User: How does this starting minibinder sit on its target, a pyridoxamine 5'-phosphate oxidase N-terminal domain-containing protein?

Target: MGNPYALVEWGFVVHLNPEQRVFVTERHLATLTTLRDDGSPHVVPVAFTWDDDAGVVRITTNRGSVKARNAARRTHGAAAPRASVCQVEGGRWITLEGPVEVVPDLEEIVDAVARYARRYRPLEPNPDRVVLRIAVDKVMSSAYMAG

Starting binder: MSSDDVSDEEFEAALNEIYFEQLSSIFRDYRKSSSGGSSDSLAEFQRELQELEQQYQKALEKLLERRNQ

Computed backbone of the complex, before any changes:
Amino acid sequence: MGNPYALVEWGFVVHLNPEQRVFVTERHLATLTTLRDDGSPHVVPVAFTWDDDAGVVRITTNRGSVKARNAARRTHGAAAPRASVCQVEGGRWITLEGPVEVVPDLEEIVDAVARYARRYRPLEPNPDRVVLRIAVDKVMSSAYMAG
Amino acid sequence: MSSDDVSDEEFEAALNEIYFEQLSSIFRDYRKSSSGGSSDSLAEFQRELQELEQQYQKALEKLLERRNQ
Repeated sequence: MGNPYALVEWGFVVHLNPEQRVFVTERHLATLTTLRDDGSPHVVPVAFTWDDDAGVVRITTNRGSVKARNAARRTHGAAAPRASVCQVEGGRWITLEGPVEVVPDLEEIVDAVARYARRYRPLEPNPDRVVLRIAVDKVMSSAYMAG
Repeated sequence: MSSDDVSDEEFEAALNEIYFEQLSSIFRDYRKSSSGGSSDSLAEFQRELQELEQQYQKALEKLLERRNQ
């Protein structure tokens, strides 16, 4: 009867079901939406990786890119900005959405680059590389994958 | 069901590769800026090198802890 995790509901990690996990492992590009300072959307194609244990999306980019600047932007007193990744292939689609942060730490870059290489192919050297991490709290997908 | 976990071997290989990539970039930037004779470029070079070495040691310690468990 008791739920030992009731006090940690706020920190709940989102997991994908098996069909969704297969889809995000297949080699596809996606679109990333971030918000500009005026709230308008910035939409660009990206590669991403999914970490089901942590419930996060990782995207590698240049520290000076528009998407990185949008992800780093904080207004006074505001929560972290939100970002959305949508992958579409034929009639299949999935959207992964949540707060986003820029992570410049060497350890995090190494992890993201290794995960990228597993899904896609090795990245070219880029000493200005940073990682965008989306802590996913909302998942939407085509009916076939929703269960 | 594919595994998304990075093995210790994969992590170590990527860590060393990226470390040398960043180290090379720091030296290259210093060579460019030092040809202008700026003393600020030496201080920045030393700061960046120290920070990179600290992050590398931190990553190595974490890898060793994983292997000792």

Expert: The binder's first helix lays F11, L15 and I18 on a hydrophobic patch around target L106, I109, V110 and V113. Its second helix meets target L106 and E107, and its N-terminal loop runs past target R115 and R118. All structures and binding effects here are computed predictions, not laboratory measurements.

User: What happens with the binder swaps D4->S and L15->K?

Expert: Loop residue D4 grazes target T25, W50, R115 and R118, while L15 rests on target L106 and V110. This mutant is expected to hurt binding, so the start remains the baseline. It has no reliable placement. Lysine may suit the hydrophobic patch poorly, but neither swap is tested alone.

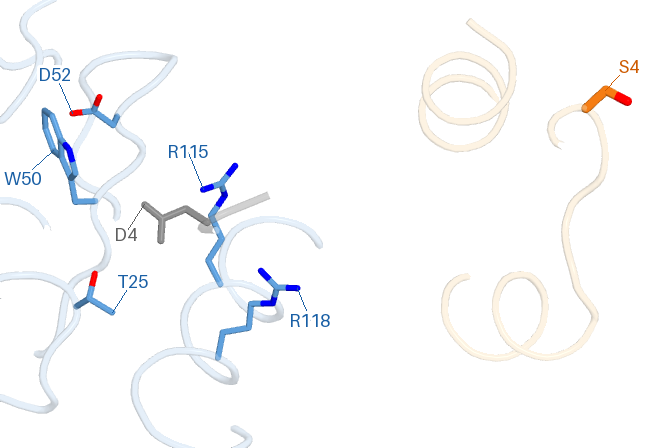
D4->S overlaid on the earlier pose, with the old side chain gray, the new orange, and target T25, W50, D52, R115 and R118 blue. Dashes in these pictures mark polar contacts in a single prediction; the text counts only contacts that most of the models share.

User: What about D4->E with V6->P?

Expert: D4 has only those glancing contacts, and V6, in the same loop, lies against target A114 and R115. The pair is expected to help and becomes the baseline. E4 hydrogen-bonds to target T25, P6 keeps valine's contacts, and binder D5 gains a salt bridge to target R115, though it nears the like-charged target D51. Longer reach and a stiffer loop may both contribute.

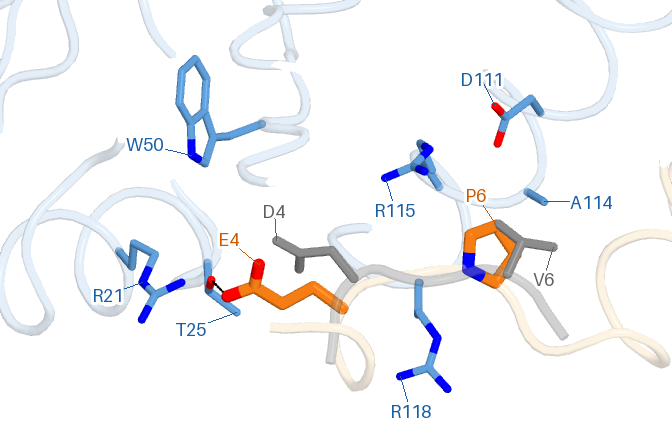
D4->E and V6->P with target R21, T25, W50, D111, A114, R115 and R118.

User: And E10->L with L15->M?

Expert: In the first helix, E10 forms a salt bridge with target R118, and L15 touches target L106 and V110. These swaps are expected to hurt badly, and no dependable pose emerges. Leucine cannot keep the charge pair, a plausible cause, though methionine may share the blame.

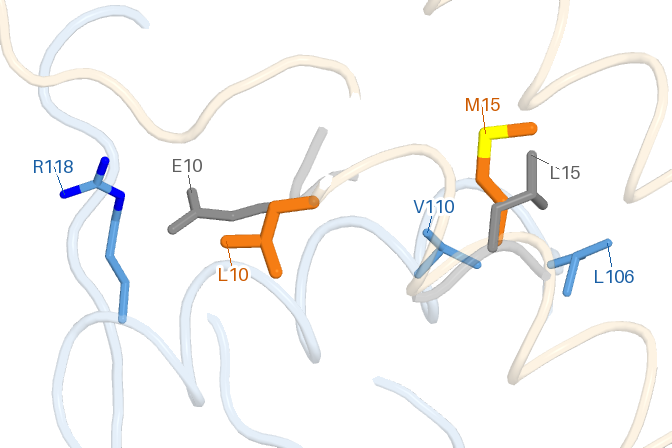
E10->L and L15->M overlaid on the earlier pose, with target L106, V110 and R118.

User: What does I18->L do?

Expert: I18 sits against target L106, V110 and V113. The swap is expected to hurt greatly, leaving the binder's position uncertain. Leucine has the same size but branches farther from the backbone, so shape probably matters here.

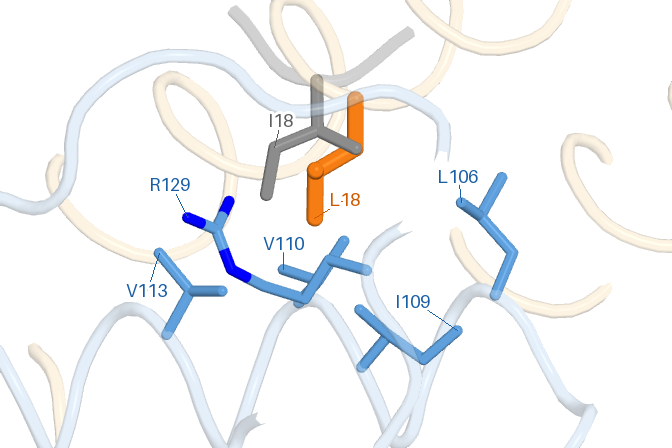
I18->L with target L106, I109, V110, V113 and R129.

User: How about S3->P with A59->T?

Expert: The backbone of loop residue S3 hydrogen-bonds to target R118, and A59, in the second helix, touches target E107. Together the swaps are expected to help, and both carry forward. P3 only brushes target R21 and R118, while T59 stays against target E107. Binder E4 trades its bond to target T25 for one to the target D52 backbone. Proline may steady the loop, or threonine may fit more snugly; the contacts do not settle it.

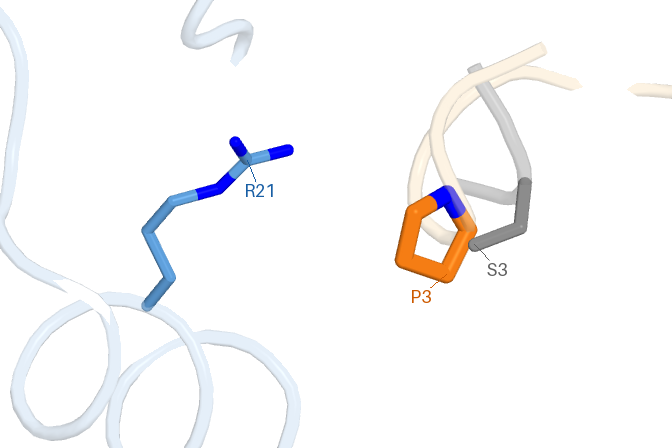
S3->P beside target R21.

User: And K62->D?

Expert: K62, in the second helix, lies against target E107 and forms a salt bridge with it. Reversing its charge is expected to hurt severely. The mutant has no trustworthy pose, probably because an attraction becomes a repulsion.

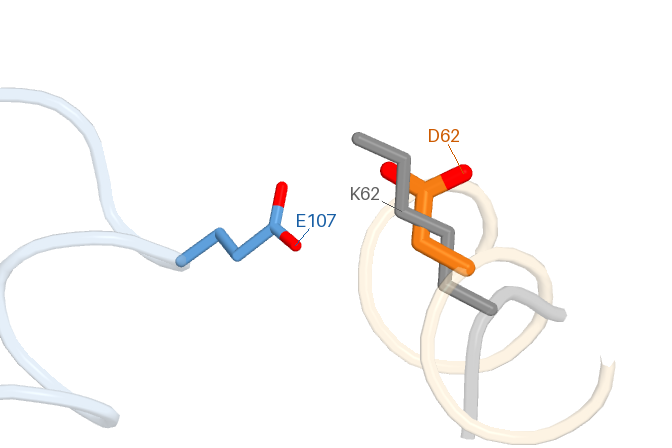
K62->D overlaid on the earlier pose, with target E107.

User: What about E10->H?

Expert: E10 pairs with target R118 in the baseline. Histidine is expected to hurt a great deal. It makes no lasting target contact, and binder E4 loses its bond to target D52. New contacts elsewhere, including a salt bridge from binder E21 to target R129, do not compensate. A mostly neutral histidine seems a poor partner for arginine.

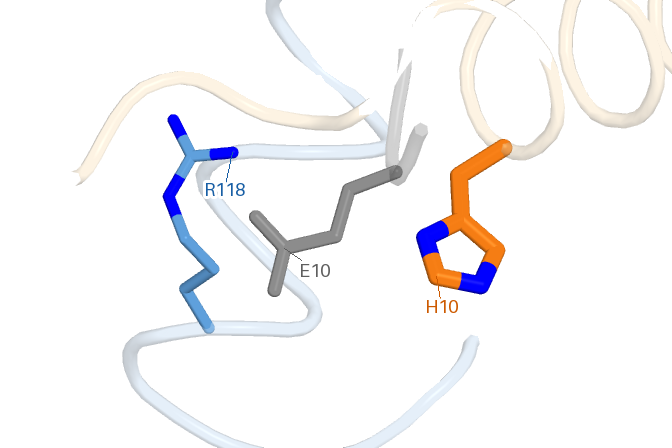
E10->H beside target R118.

User: How does L52->K fare?

Expert: L52, in the second helix, only skims target L106. This mutant is expected to hurt sharply. K52 finds no steady partner, and binder Q55 and E4 lose their bonds to the backbones of target L106 and D52, respectively. A charge beside the hydrophobic patch may disturb how this helix sits.

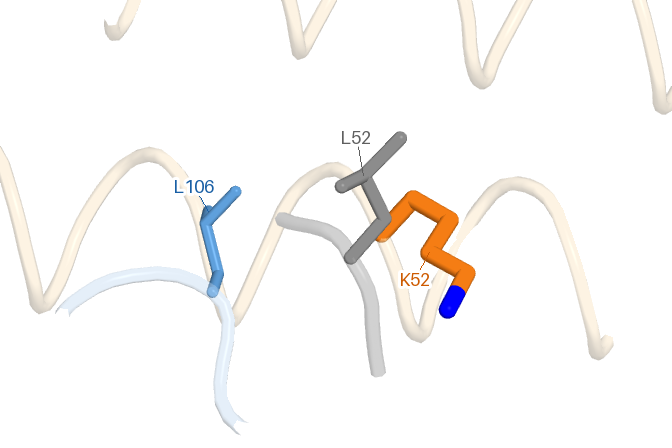
L52->K beside target L106.

User: And A14->D?

Expert: A14, in the first helix, lightly touches target V110 and A114. Aspartate is expected to hurt considerably, with no convincing placement for the binder. It would likely have to shed water against a nonpolar surface that offers its charge nothing in return.

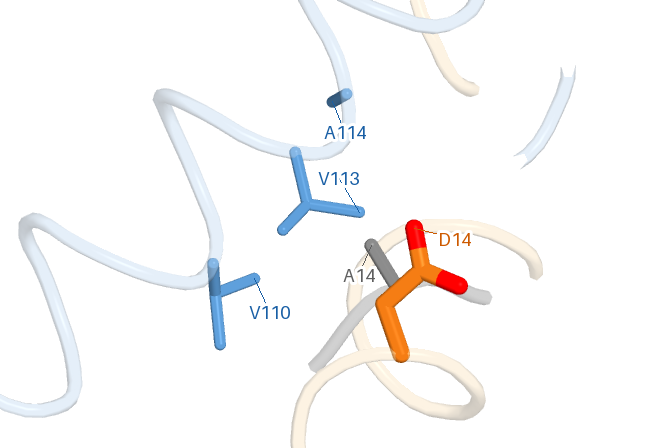
A14->D with target V110, V113 and A114.

User: What does I18->V do?

Expert: In the current baseline, I18 contacts target L106, I109, V110 and V113. Valine is expected to help greatly, and this mutant becomes the baseline. V18 keeps all those partners except target L106, which binder L15 also leaves. Binder A14 now nestles against target V110 and V113, and binder E4 exchanges its bond to target D52 for one from its own backbone to target R115. Valine keeps isoleucine's early branching with one less carbon, which may let the helix settle closer.

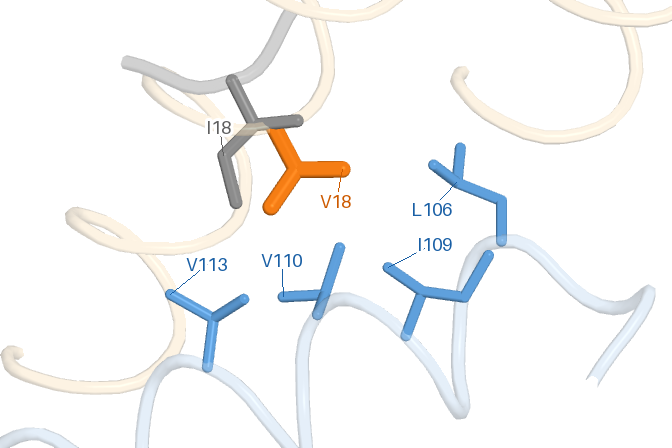
I18->V with target L106, I109, V110 and V113.

User: What about D5->S with E21->V?

Expert: Loop residue D5 pairs with target R115, lies near the acidic target D51 and D53, and bonds through its backbone to target R118. E21, in the first helix, pairs with target R129 and bonds to the target N126 backbone. The mutant is expected neither to help nor to hurt, so the baseline stays. S5 retains the backbone bond, and V21 lies along target P125, N126 and P127. Added packing and less repulsion at position 5 may offset the lost salt bridges.

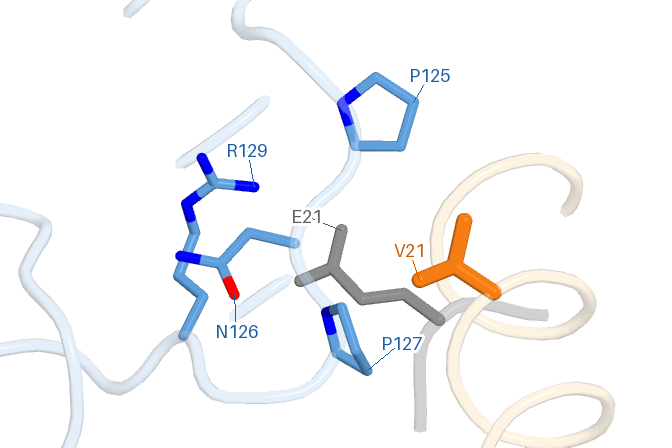
E21->V with target P125, N126, P127 and R129.

User: And A14->W?

Expert: A14 now fits against target V110, V113 and A114. Tryptophan is expected to hurt heavily. No reliable pose is found, probably because its bulky rings hold the helix away from the target.

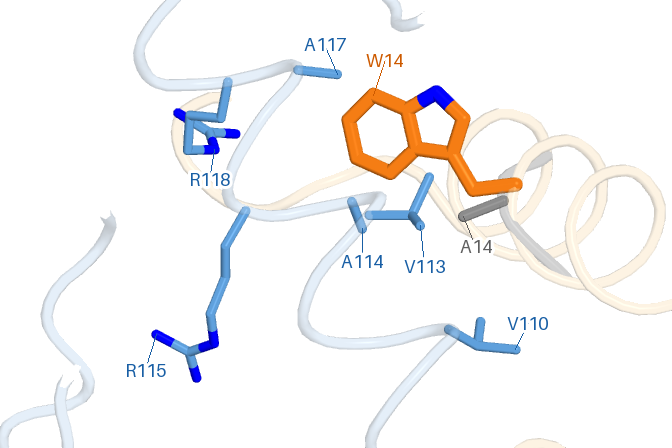
A14->W overlaid on the earlier pose, with target V110, V113, A114, R115, A117 and R118.

User: How about F11->L with L15->R?

Expert: Both first-helix residues rest on target V110, and F11 also touches target D111. The combination is expected to hurt badly and leaves the placement unresolved. Losing the aromatic ring, putting a charge against valine, or both could be responsible.

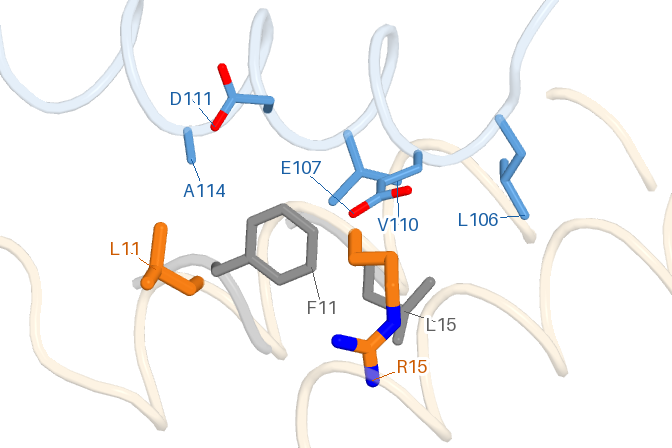
F11->L and L15->R overlaid on the earlier pose, with target L106, E107, V110, D111 and A114.

User: What happens with E10->P?

Expert: E10 still holds its salt bridge to target R118. This swap is expected to hurt severely. P10 merely grazes target A114, and the binder's loop loses bonds from S2 and E4 to target R21, and from E4 to target R115. Every replacement at position 10 removes the negative charge, the likely common cause, and proline may also distort the helix.

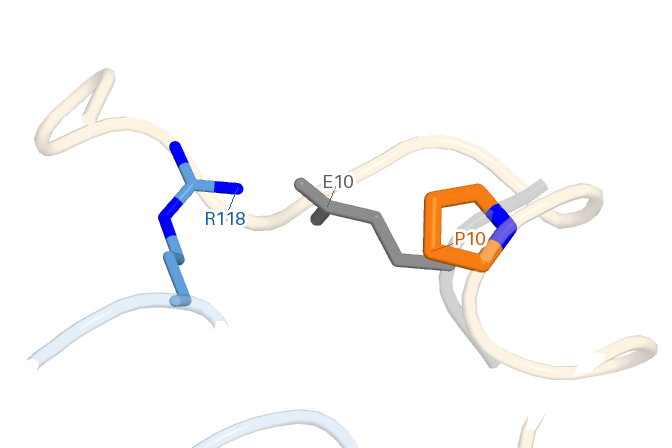
E10->P beside target R118.

User: And M1->R with G36->N?

Expert: Both are loop residues without lasting target contacts. The swaps are expected to make little difference and are not kept. Neither new side chain engages the target, which probably explains the result.

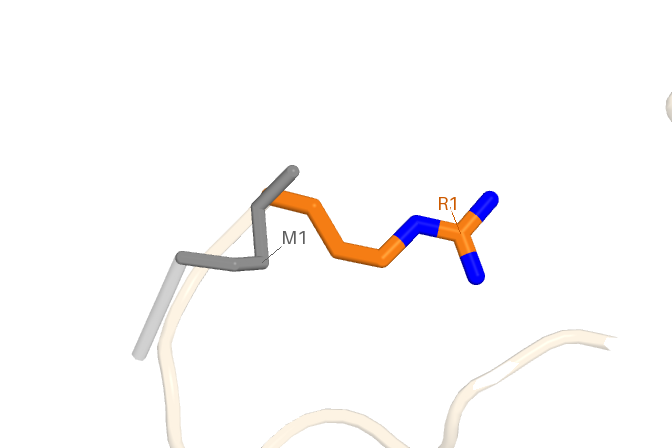
M1->R, with no target residue close enough to draw.

User: What about E21->D with Q22->D?

Expert: E21 engages target N126 and R129, while its helix neighbour Q22 brushes target L106 and I109. This mutant is expected to hurt greatly and has no dependable pose. The shorter D21 may miss its partners, D22 puts charge near the hydrophobic patch, and adjacent aspartates may weaken the helix. These effects cannot be separated here.

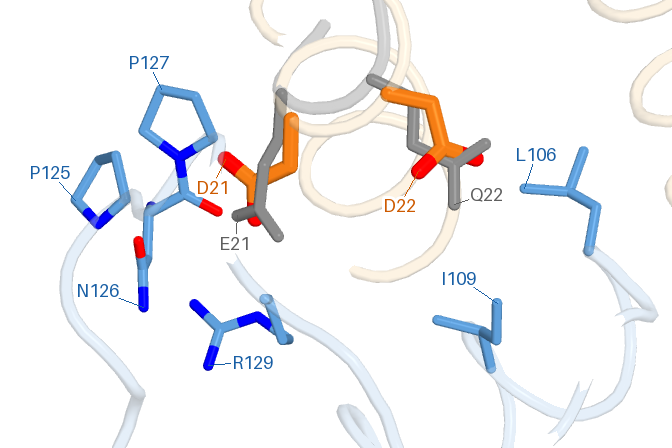
E21->D and Q22->D overlaid on the earlier pose, with target L106, I109, P125, N126, P127 and R129.

User: Which design comes out best overall?

Expert: The one carrying S3->P, D4->E, V6->P, I18->V and A59->T. It is predicted to bind far better than the start, and its interface is modelled with confidence.

Final binder: MSPEDPSDEEFEAALNEVYFEQLSSIFRDYRKSSSGGSSDSLAEFQRELQELEQQYQKTLEKLLERRNQ

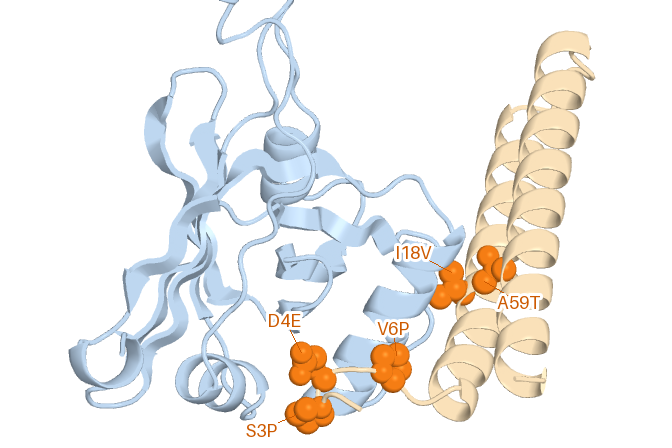
The final complex, with the target pale blue, the binder pale orange and side chains that differ from the start as orange spheres.

User: What does this target want from a binder?

Expert: The predictions favor a close nonpolar fit against the target helix from L106 to A114. On the binder, that means a small residue at position 14 and a compact, early-branching valine at 18, supported by hydrophobic L52 and probably F11 and L15, which change only in paired swaps.

Around that core, they favor glutamate at binder position 10 for target R118 and lysine at 62 for target E107. Binder P3, E4, P6 and T59 are also favored, though none has individual credit. Binder position 21 accepts glutamate or, alongside D5->S, valine.

The predictions argue against new charges on the hydrophobic face, bulk at binder position 14, leucine at 18, paired aspartates at 21 and 22, and giving up the salt bridges at 10 or 62.